# Side-Chain Recognition Between a Nanobody and a Bacterial Toxin

The target is a toxin from Alphaproteobacteria, or possibly one domain of it.

Target sequence: MPASNLTAYRLTPAAQCDLEDIWLYTAQTWSMAQADRYTDIIEDTFDRLLFMPEMARERPEFDPPVRIHPSSRHLIIYRVEQDQLIILRVLGAGQDWQTILRAADQ

Starting nanobody binder, numbered sequentially along the chain: QVQLQESGGGLVQAGGSLRLSCAASGNNVNTNRAGWYRQAPGKEREFVAGILGIDELIYADSVKGRFTISRDNAKNTVYLQMNSLKPEDTAVYYCAVREPGYRGSPVVSLYWGQGTQVTVSS

Modelled complex:
């Protein structure tokens, strides 16, 4: 299949933990309803990326290269492998995400 | 297992309209997250329109203002209303419906229909 014809998205174990942490923090800080709403917004962004994976440029300064797209107060770190969108991390936009991503390269 | 059946394609003159339908059947199908793609001869399949989440709609730039995606949840059917059709809209149109988000699985897959041909003559 062509790369623009992705069949699925997949969350790495790290991305799953990121999303669980976001949900838990939001639920504890505001409410379970707000946590559900916020994670729905992130999931909508996963869908947008699945539909249009090249919305964000590939960043070759990371090895392997990644793409980075914002969703509300977070950044979705992803790449395309074969026919899948791989969600690598979901990091706070105010975090030092560049250092976090460079450390993961190691 | 989800099954998708597209219908409504055909031959139409430029400037004309068509309405595509995608009937979804099977367990746990959710048309709240559905989309239309198209593939012209010799081209890669491209995104056309999608339903994201509750009521967010997204369109490729090439079809904005001309195409409208909608759904009827009671019928598990997704529609694509195509107006002001152009010869460059000629393609096989595919419906895609995705399973529920990450909360149920770390992998979310698309289910695809077999496609319906749309041909727009000049």
């Amino acid at each position: 299949m062509p790369a623009s014809n992705l069949t699925a998205y997949r969350l790495t174990p790290a991305a799953q933990c990121d999303l669980e942490d976001i949900w838990l923090y939001t639920a504890q800080t505001w409410s379970m309803a707000q946590a559900d709403r916020y994670t729905d917004i992130i999931e909508d962004t996963f869908d947008r990326l699945l539909f249009m994976p090249e919305m964000a440029r590939e960043r070759p300064e990371f090895d392997p290269p990644v793409r980075i797209h914002p969703s509300s107060r977070h950044l979705i770190i992803y790449r395309v492998e074969q026919d899948q969108l791989i969600i690598l991390r979901v990091l706070g936009a105010g975090q030092d995400w560049q250092t976090i991503l460079r450390a993961a390269d190691q | 297992q989800v099954q998708l059946q597209e219908s409504g394609g055909g031959l139409v003159q430029a400037g004309g309209s068509l309405r595509l339908s995608c009937a979804a059947s099977g367990n746990n199908v959710n048309t709240n997250r559905a989309g239309w793609y198209r593939q012209a001869p010799g081209k890669e399949r491209e995104f056309v329109a999608g339903i994201l989440g509750i009521d967010e709609l997204i369109y490729a730039d090439s079809v904005k203002g001309r195409f409208t995606i909608s759904r009827d949840n009671a019928k598990n059917t997704v529609y694509l209303q195509m107006n002001s059709l152009k010869p460059e809209d000629t393609a096989v149109y595919y419906c895609a419906v995705r399973e529920p988000g990450y909360r149920g699985s770390p992998v979310v897959s698309l289910y695809w229909g077999q496609g319906t041909q749309v041909t727009v003559s000049s």

All structures and binding effects described here come from computation rather than experiment.

## 1. P106L

Pro106, in the binder's CDR3, forms a backbone hydrogen bond with target Leu11. The bottom line on P106L is essentially unchanged predicted binding, so the parent sequence stands.

Leu106 keeps that bond and packs against target Gln16, but the pose shifts and binder Tyr102 loses contact with target Leu11 and Leu19. Gains and losses probably cancel.

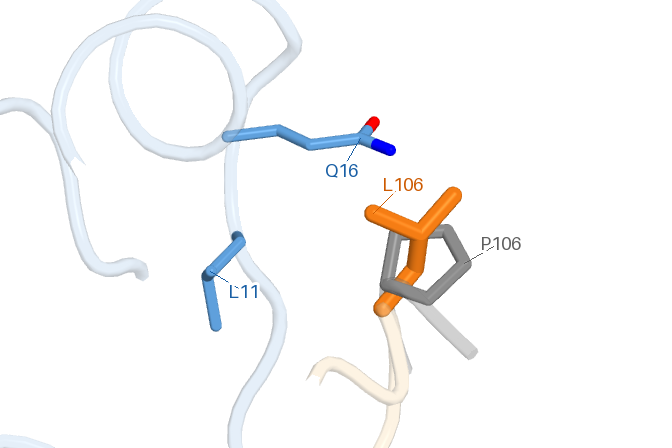
P106L beside target Leu11 and Gln16, with the old side chain gray, the new one orange and target residues blue. Here and below, any dashes link polar atoms that lie close in one sampled model; the text counts only contacts that most of the models share.

## 2. Y102L

Binder Tyr102, in CDR3, rests against target Leu11 and Leu19, and its backbone hydrogen-bonds to Glu43. Following Y102L, the complex is predicted to be more stable, and this variant becomes the parent sequence.

Leu102 makes no lasting target contact. Target Glu43 now bonds to the backbone of binder Gly104 and loses its salt bridge with binder Arg98. These contacts do not readily explain the gain.

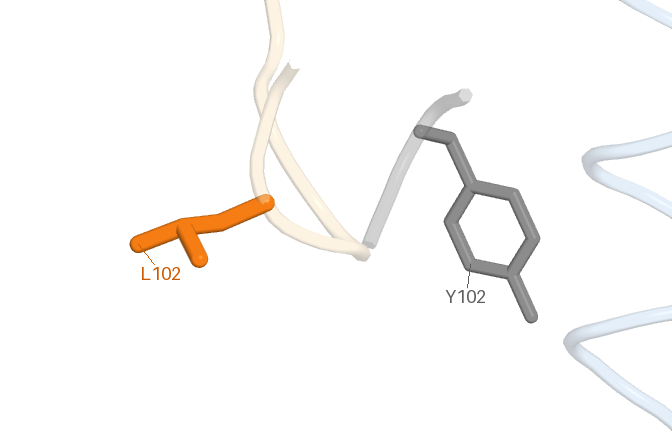
Y102L, with the old binder superimposed on the new pose and no target residue near enough to draw.

## 3. A34P, G35L, P106A

The binder's CDR1 residues Ala34 and Gly35 only graze target Phe51, while Pro106 bonds to the backbone of target Leu11 and touches Gln16. With A34P, G35L and P106A, predicted affinity falls far below that of the parent sequence, which is retained.

No reliable pose emerges. Proline at 34 or bulk at 35 could disturb the nanobody's fold, but the substitutions cannot be separated.

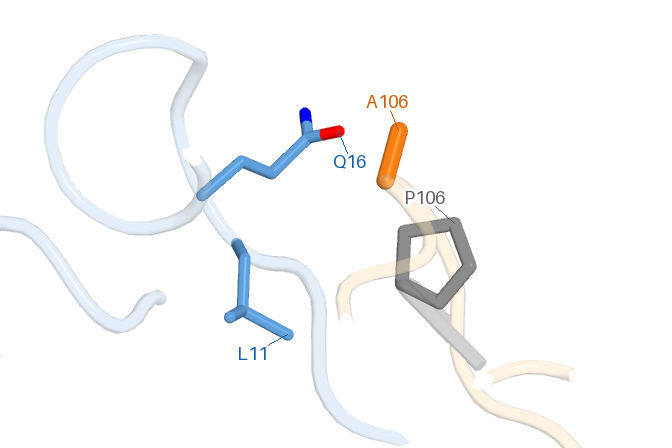
P106A with target Leu11 and Gln16.

## 4. L52I, G104F, S105A, S109E

Binder Leu52, in CDR2, contacts target Arg48, Phe51 and Met52. In CDR3, Gly104 offers a backbone bond to target Glu43, Ser105 skims Tyr9 and Leu11, and Ser109 skims Thr7 and Ala8. Together, L52I, G104F, S105A and S109E are predicted to be affinity-enhancing, and all are carried forward.

Phe104 lies against target Leu19, Glu20, Trp23, Thr39 and Glu43, and adds a backbone bond to Gln16. Ile52 trades target Met52 for Asp44 and Asp47, Glu109 meets target Ala8, and Ala105 stays peripheral. Burying an aromatic ring against the target's helices is a plausible source of the gain, although this variant does not isolate it.

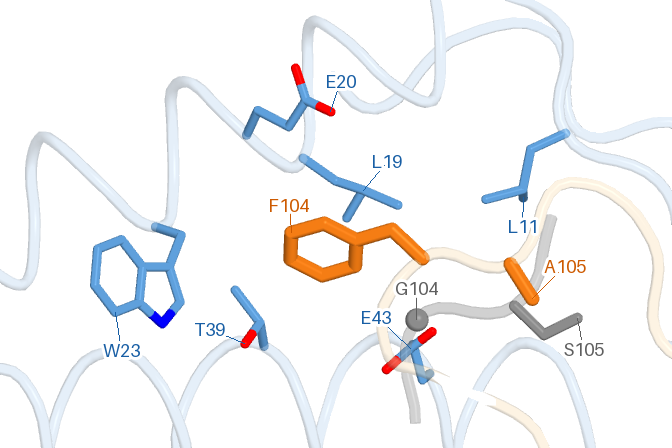
G104F and S105A with target Leu11, Leu19, Glu20, Trp23, Thr39 and Glu43.

## 5. I58L, L102K, R103T, V107W

Binder Ile58, in CDR2, touches target Arg48, Leu102 brushes Glu43, and Val107 contacts Arg10. Binder Arg103 forms salt bridges with target Asp36 and Asp40 and hydrogen-bonds to Thr39. Modeled together, I58L, L102K, R103T and V107W appear to impair binding severely, and are discarded.

Leu58 moves to target Phe51 and Met52, Trp107 spreads over Ala8, Arg10 and Gln84, and Lys102 finds no steady partner. Short, neutral Thr103 loses arginine's polar network on this acidic patch, a likely but unproven cause.

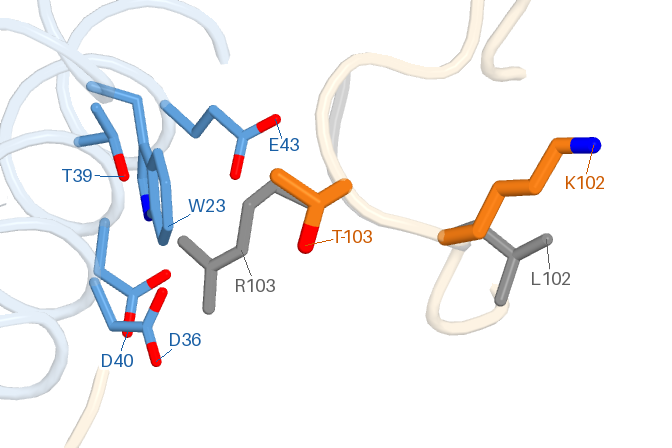
R103T and L102K with target Trp23, Asp36, Thr39, Asp40 and Glu43.

## 6. I54P, V107I, E109R

Binder Ile54, in CDR2, has no persistent target contact, while Val107 and Glu109 touch target Arg10 and Ala8, respectively. The net prediction for I54P, V107I and E109R is improved binding, giving a new parent sequence.

Ile107 covers both Ala8 and Arg10 on the target's strand. Pro54 stays clear of the target, and Arg109 scarcely reaches it. Better strand packing, a stiffer CDR2 or added positive charge near an acidic target could each contribute.

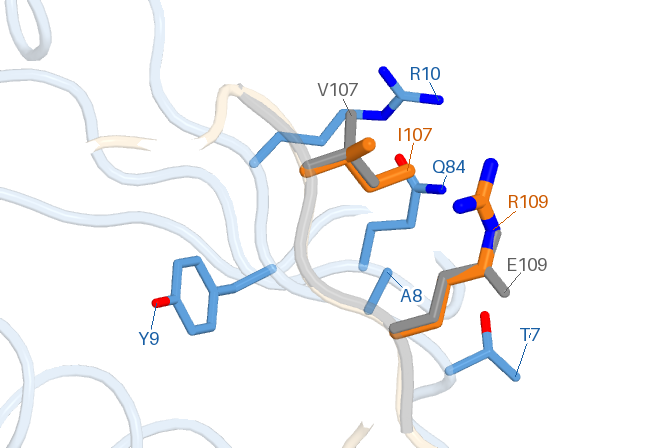
V107I and E109R with target Thr7, Ala8, Tyr9, Arg10 and Gln84.

## 7. F104G

Binder Phe104 packs against target Leu19, Glu20, Trp23, Thr39 and Glu43, with backbone bonds to Gln16 and Glu43. After F104G, the modeled complex is much less stable, so phenylalanine stays.

Gly104 retains only the bond to target Glu43. This single substitution shows that Phe104 matters in the models, probably because its ring buries nonpolar surface that glycine leaves uncovered.

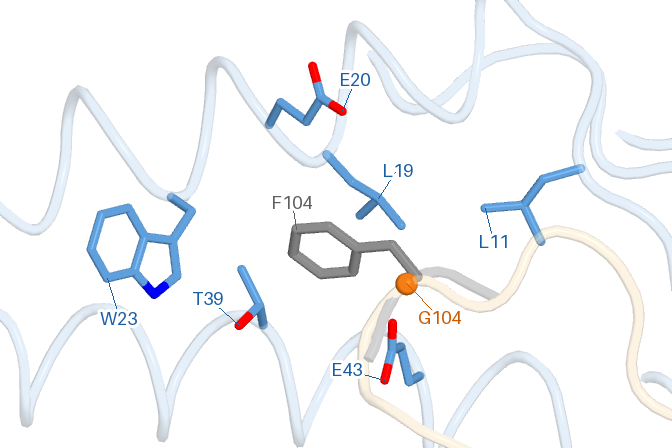
F104G with target Leu11, Leu19, Glu20, Trp23, Thr39 and Glu43.

## 8. E56D, R98Y, L110I

Binder Glu56 (CDR2) and Arg98 (CDR3) form salt bridges with target Arg48 and Asp47, respectively. Binder Leu110, in CDR3, bonds to the backbone of target Thr7 and packs against Thr7, Leu50 and Phe51. The variant E56D, R98Y, L110I has sharply lower predicted affinity than the parent sequence and is dropped.

Asp56 keeps its salt bridge. Tyr98 exchanges its charge pairing for a backbone bond to target Asp47 and contact with Leu50 and Phe51, while Ile110 loses both of those hydrophobic partners. Isoleucine's branching near the backbone may fit poorly here, though the blame may be shared.

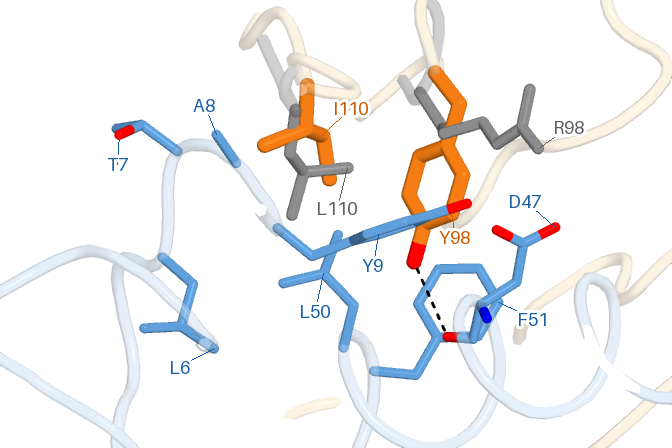
L110I and R98Y with target Thr7, Tyr9, Asp47, Leu50 and Phe51.

## 9. G35L, R98F, P106R, R109K

Binder Gly35 grazes target Phe51, Arg98 pairs with Asp47, Pro106 bonds to the Leu11 backbone, and Arg109 skims Thr7 and Ala8. The combination G35L, R98F, P106R and R109K is predicted to be strongly affinity-reducing and is not kept.

The model yields no trustworthy pose. G35L is shared with variant 3, which behaved similarly, making crowding at binder position 35 a suspect.

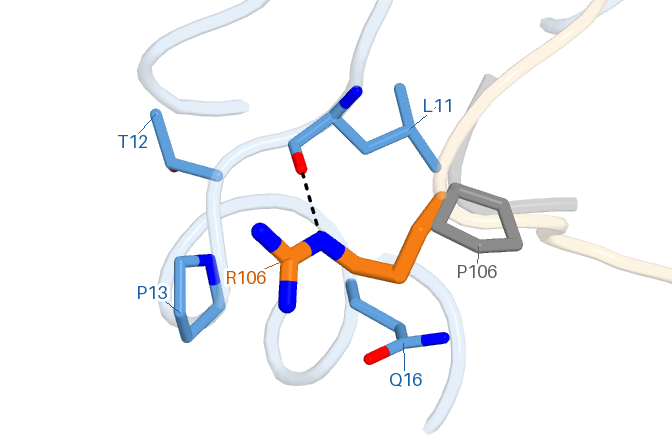
P106R with target Leu11, Thr12, Pro13 and Gln16.

## 10. L110P

Binder Leu110 combines a backbone bond to target Thr7 with packing against Leu50 and Phe51. When modeled, L110P appears to weaken binding greatly, and leucine is retained.

Pro110 merely touches target Thr7, and binder Trp112 loses its bond to the backbone of target Leu6. Proline has no amide hydrogen to donate, so it probably breaks the strand pairing as well as giving up the hydrophobic contacts.

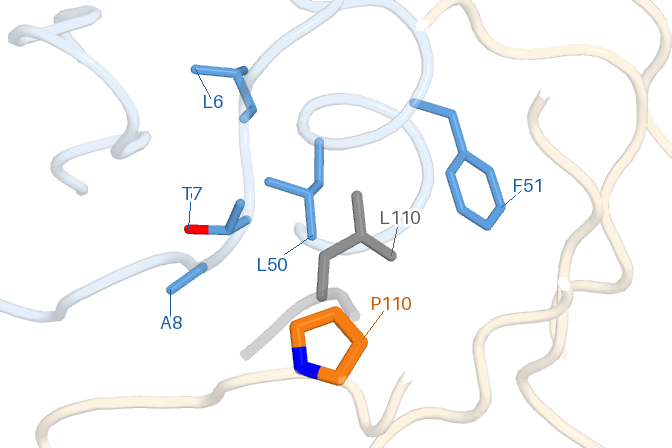
L110P with target Leu6, Thr7, Ala8, Leu50 and Phe51.

## 11. E56N

Binder Glu56 forms a salt bridge with target Arg48. The bottom line on E56N is poorer predicted binding, and the parent sequence is unchanged.

Asn56 hardly reaches the arginine, and neighboring binder Ile58 loses target Met52. A shorter, neutral amide presumably cannot replace the carboxylate's attraction.

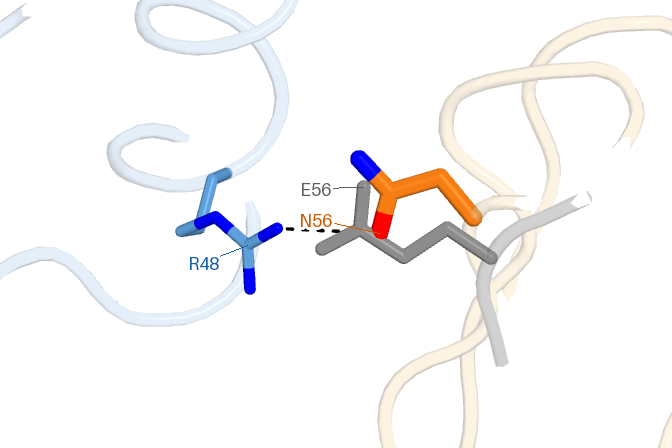
E56N with target Arg48.

## 12. R33K, G35E, R98N, L102I

Binder Arg33, in CDR1, forms salt bridges with target Asp44 and Asp47, and Arg98 also pairs with Asp47. Binder Gly35 and Leu102 lightly touch target Phe51 and Glu43, respectively. Following R33K, G35E, R98N and L102I, the predicted complex is far less stable, and none is adopted.

The pose shifts. Lys33 keeps only the Asp47 salt bridge, Asn98 offers a hydrogen bond instead of one, and Ile102 has no stable contact. Glu35 brings negative charge close to target Asp44 and Asp47, so repulsion probably compounds the weakened charge pairing.

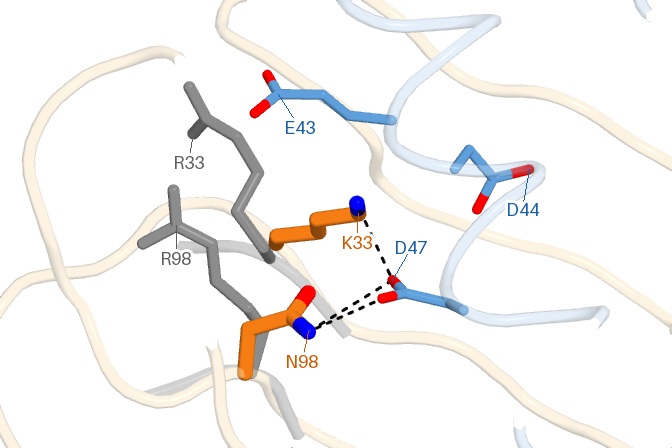
R33K and R98N with target Glu43, Asp44 and Asp47, the old binder superimposed on the new pose.

## 13. G101A

Binder Gly101, in CDR3, has no lasting contact with the target. Variant G101A raises predicted affinity above that of the parent sequence and replaces it.

Ala101 makes no steady contact either, so the contacts offer no explanation. Alanine may restrict the loop's flexibility and lower the cost of ordering it on binding.

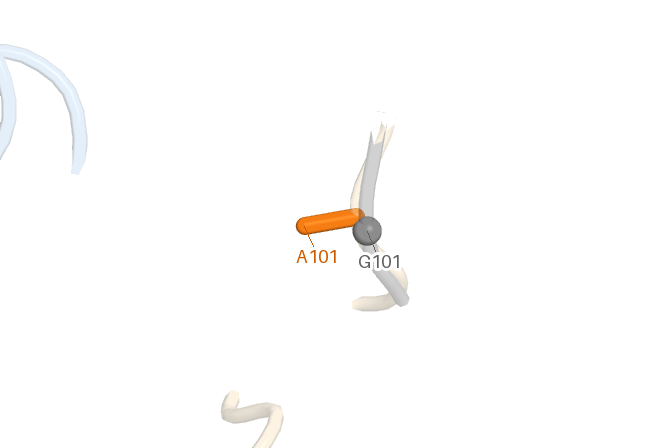
G101A, with no target residue close enough to show.

## 14. R33S, R98I, I107E, R109P

Binder Arg33 pairs with target Asp44 and Asp47, Arg98 pairs with Asp47, Ile107 covers Ala8 and Arg10, and Arg109 skims Thr7 and Ala8. As a set, R33S, R98I, I107E and R109P are predicted to be roughly affinity-neutral, and the parent sequence stands.

The salt bridges disappear, but Ser33 hydrogen-bonds to target Asp47, and binder Asn32 to both aspartates. Ile98 packs against target Asp47, Leu50 and Phe51, Glu107 retains only Ala8, and Pro109 remains marginal. Hydrogen bonds and nonpolar packing apparently compensate for the lost charge pairs.

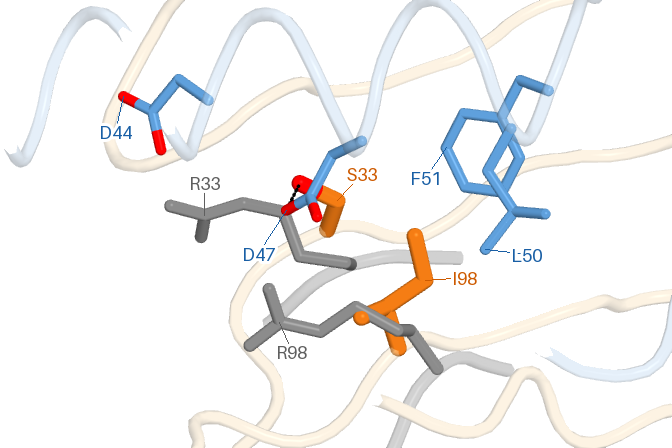
R33S and R98I with target Asp44, Asp47, Leu50 and Phe51.

## 15. L110E

Binder Leu110 pairs with the backbone of target Thr7 and sits against Leu50 and Phe51. The modeled substitution L110E appears to impair binding and is set aside.

Glu110 preserves the backbone bond and contact with target Leu50, but loses Phe51. A carboxylate is probably costly to bury beside these nonpolar residues.

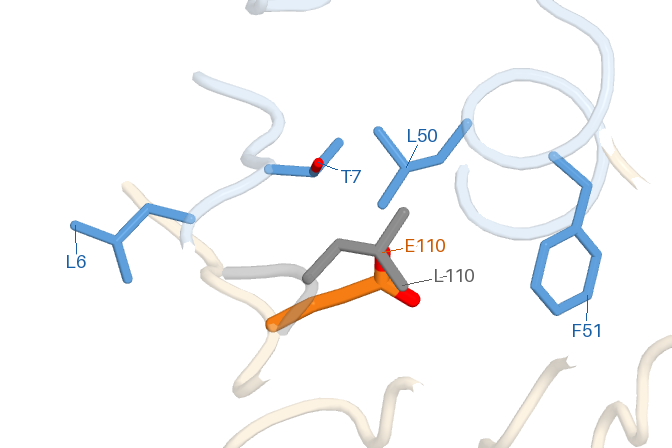
L110E with target Leu6, Thr7, Leu50 and Phe51.

## 16. L110Y

The parent sequence again offers Leu110 to target Thr7, Leu50 and Phe51. For L110Y, the prediction comes down to about the same binding, so leucine stays.

Tyr110 keeps the backbone bond, packs against target Leu50 and Phe51, and hydrogen-bonds to Asp47. Its ring seems to do leucine's job, while the extra bond brings no evident net benefit.

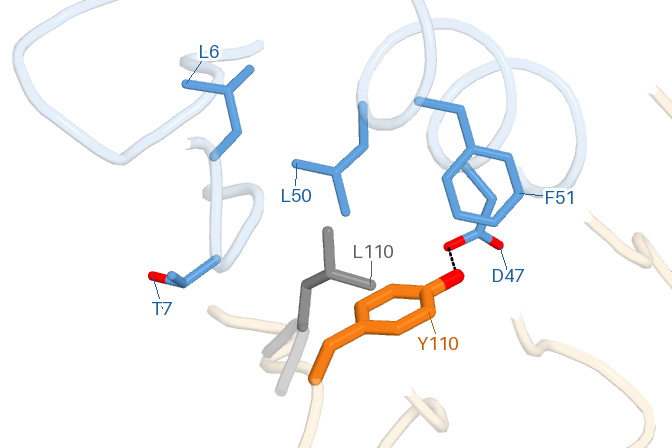
L110Y with target Leu6, Thr7, Asp47, Leu50 and Phe51.

## 17. G35I, R98F, F104M, R109Y

Binder Gly35 grazes target Phe51, Arg98 pairs with Asp47, Phe104 occupies the site around Leu19 and Trp23, and Arg109 skims Thr7 and Ala8. With G35I, R98F, F104M and R109Y, the computed complex is much less stable, and the variant is discarded.

Ile35 and Phe98 both pack against target Phe51, and Tyr109 against Ala8. Met104 keeps most of the ring's contacts but loses the bond to target Gln16. Binder Arg33 loses its Asp44 salt bridge and its packing, perhaps displaced by the added bulk, though no single cause is established.

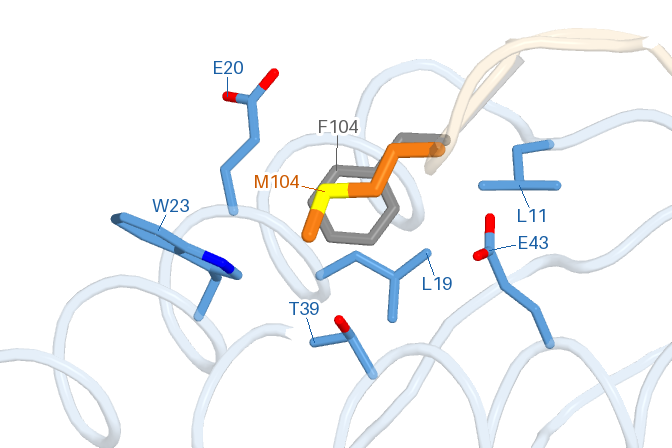
F104M with target Leu11, Leu19, Glu20, Trp23, Thr39 and Glu43.

## 18. G35A, I52T, F104Y, V108L

Binder Gly35 lies near target Phe51, Ile52 contacts Arg48 and Phe51, and Phe104 fills its helical site. Binder Val108, in CDR3, packs against target Tyr9 and bonds to its backbone. The variant G35A, I52T, F104Y, V108L has far lower predicted affinity than the parent sequence, which is retained.

Ala35 presses on target Phe51, while Thr52 and Leu108 preserve their predecessors' contacts. Tyr104 hydrogen-bonds to the backbone of target Leu19 but loses Trp23, Thr39 and Glu43. Its hydroxyl may misalign the ring, although crowding at 35 or polarity at 52 could also be responsible.

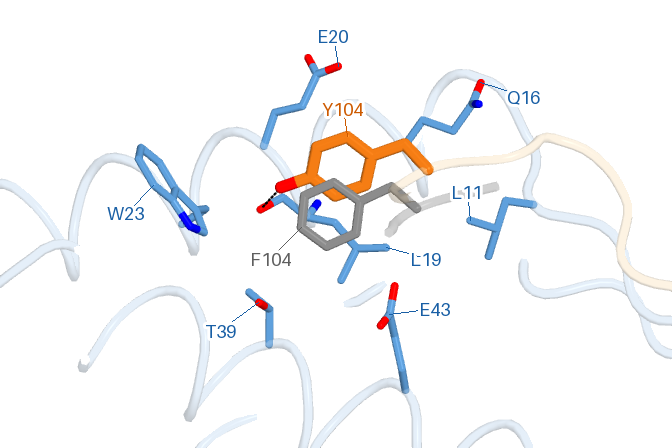
F104Y with target Gln16, Leu19, Glu20, Trp23, Thr39 and Glu43.

## 19. I58L

Binder Ile58 rests against target Met52. I58L is predicted to be essentially affinity-neutral and is not carried forward.

Leu58 makes the same contact, suggesting that either aliphatic shape serves. It is therefore an unlikely cause of the loss in variant 5.

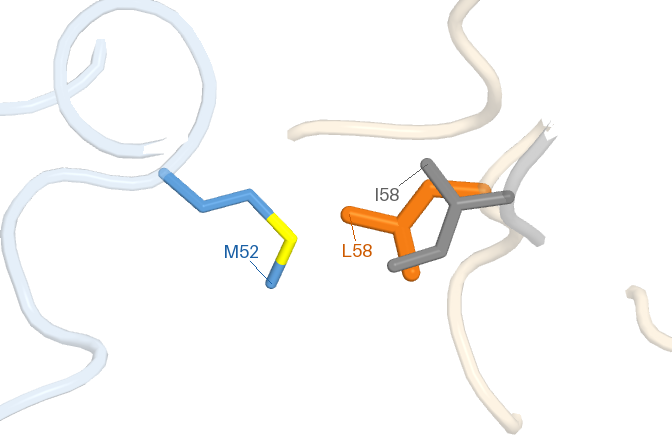
I58L with target Met52.

## The resulting design and what the target favors

The best design overall is variant 13, which carries L52I, I54P, G101A, Y102L, G104F, S105A, V107I and S109R relative to the start. Its interface is modeled with confidence, and its predicted binding is far better than that of the starting nanobody.

Final sequence: QVQLQESGGGLVQAGGSLRLSCAASGNNVNTNRAGWYRQAPGKEREFVAGIIGPDELIYADSVKGRFTISRDNAKNTVYLQMNSLKPEDTAVYYCAVREPALRFAPIVRLYWGQGTQVTVSS

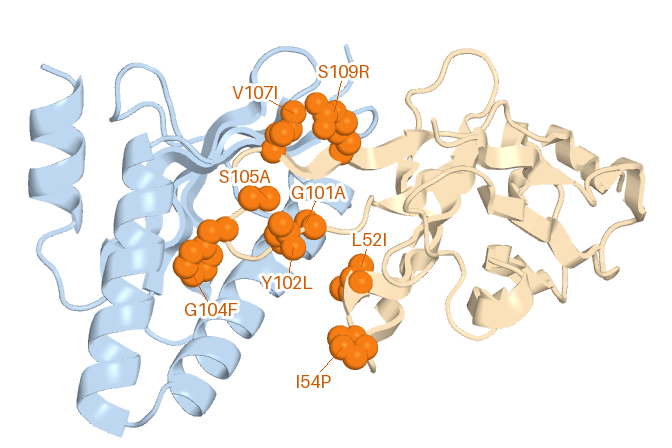
The final complex, with the target pale blue, the binder pale orange and side chains that differ from the start as orange spheres.

The predictions favor a CDR3 that pairs with the target's backbone, through binder positions 106, 108 and 110 opposite target Leu11, Tyr9 and Thr7. Two hydrophobic anchors accompany it: binder Phe104 against target Leu19 and Trp23, and leucine or tyrosine at 110 against target Leu50 and Phe51. Binder Tyr37, Phe47, Ile52 and Ile58 cover target Phe51 and Met52 between them.

Around these anchors, the models favor complementary charge. An acid at binder position 56 faces target Arg48, and Arg103 faces target Asp36 and Asp40, although Arg103 is never changed alone. Binder Arg33 and Arg98 engage target Asp44 and Asp47, but appear replaceable when other contacts compensate. Alanine at 101 and leucine at 102 help without steady target contacts.

The predictions disfavor glycine at binder position 104, proline or glutamate at 110, and neutralizing 56 with asparagine. Glycine is the safest choice at 35, since every variant replacing it has much weaker predicted binding, though always in company with other substitutions.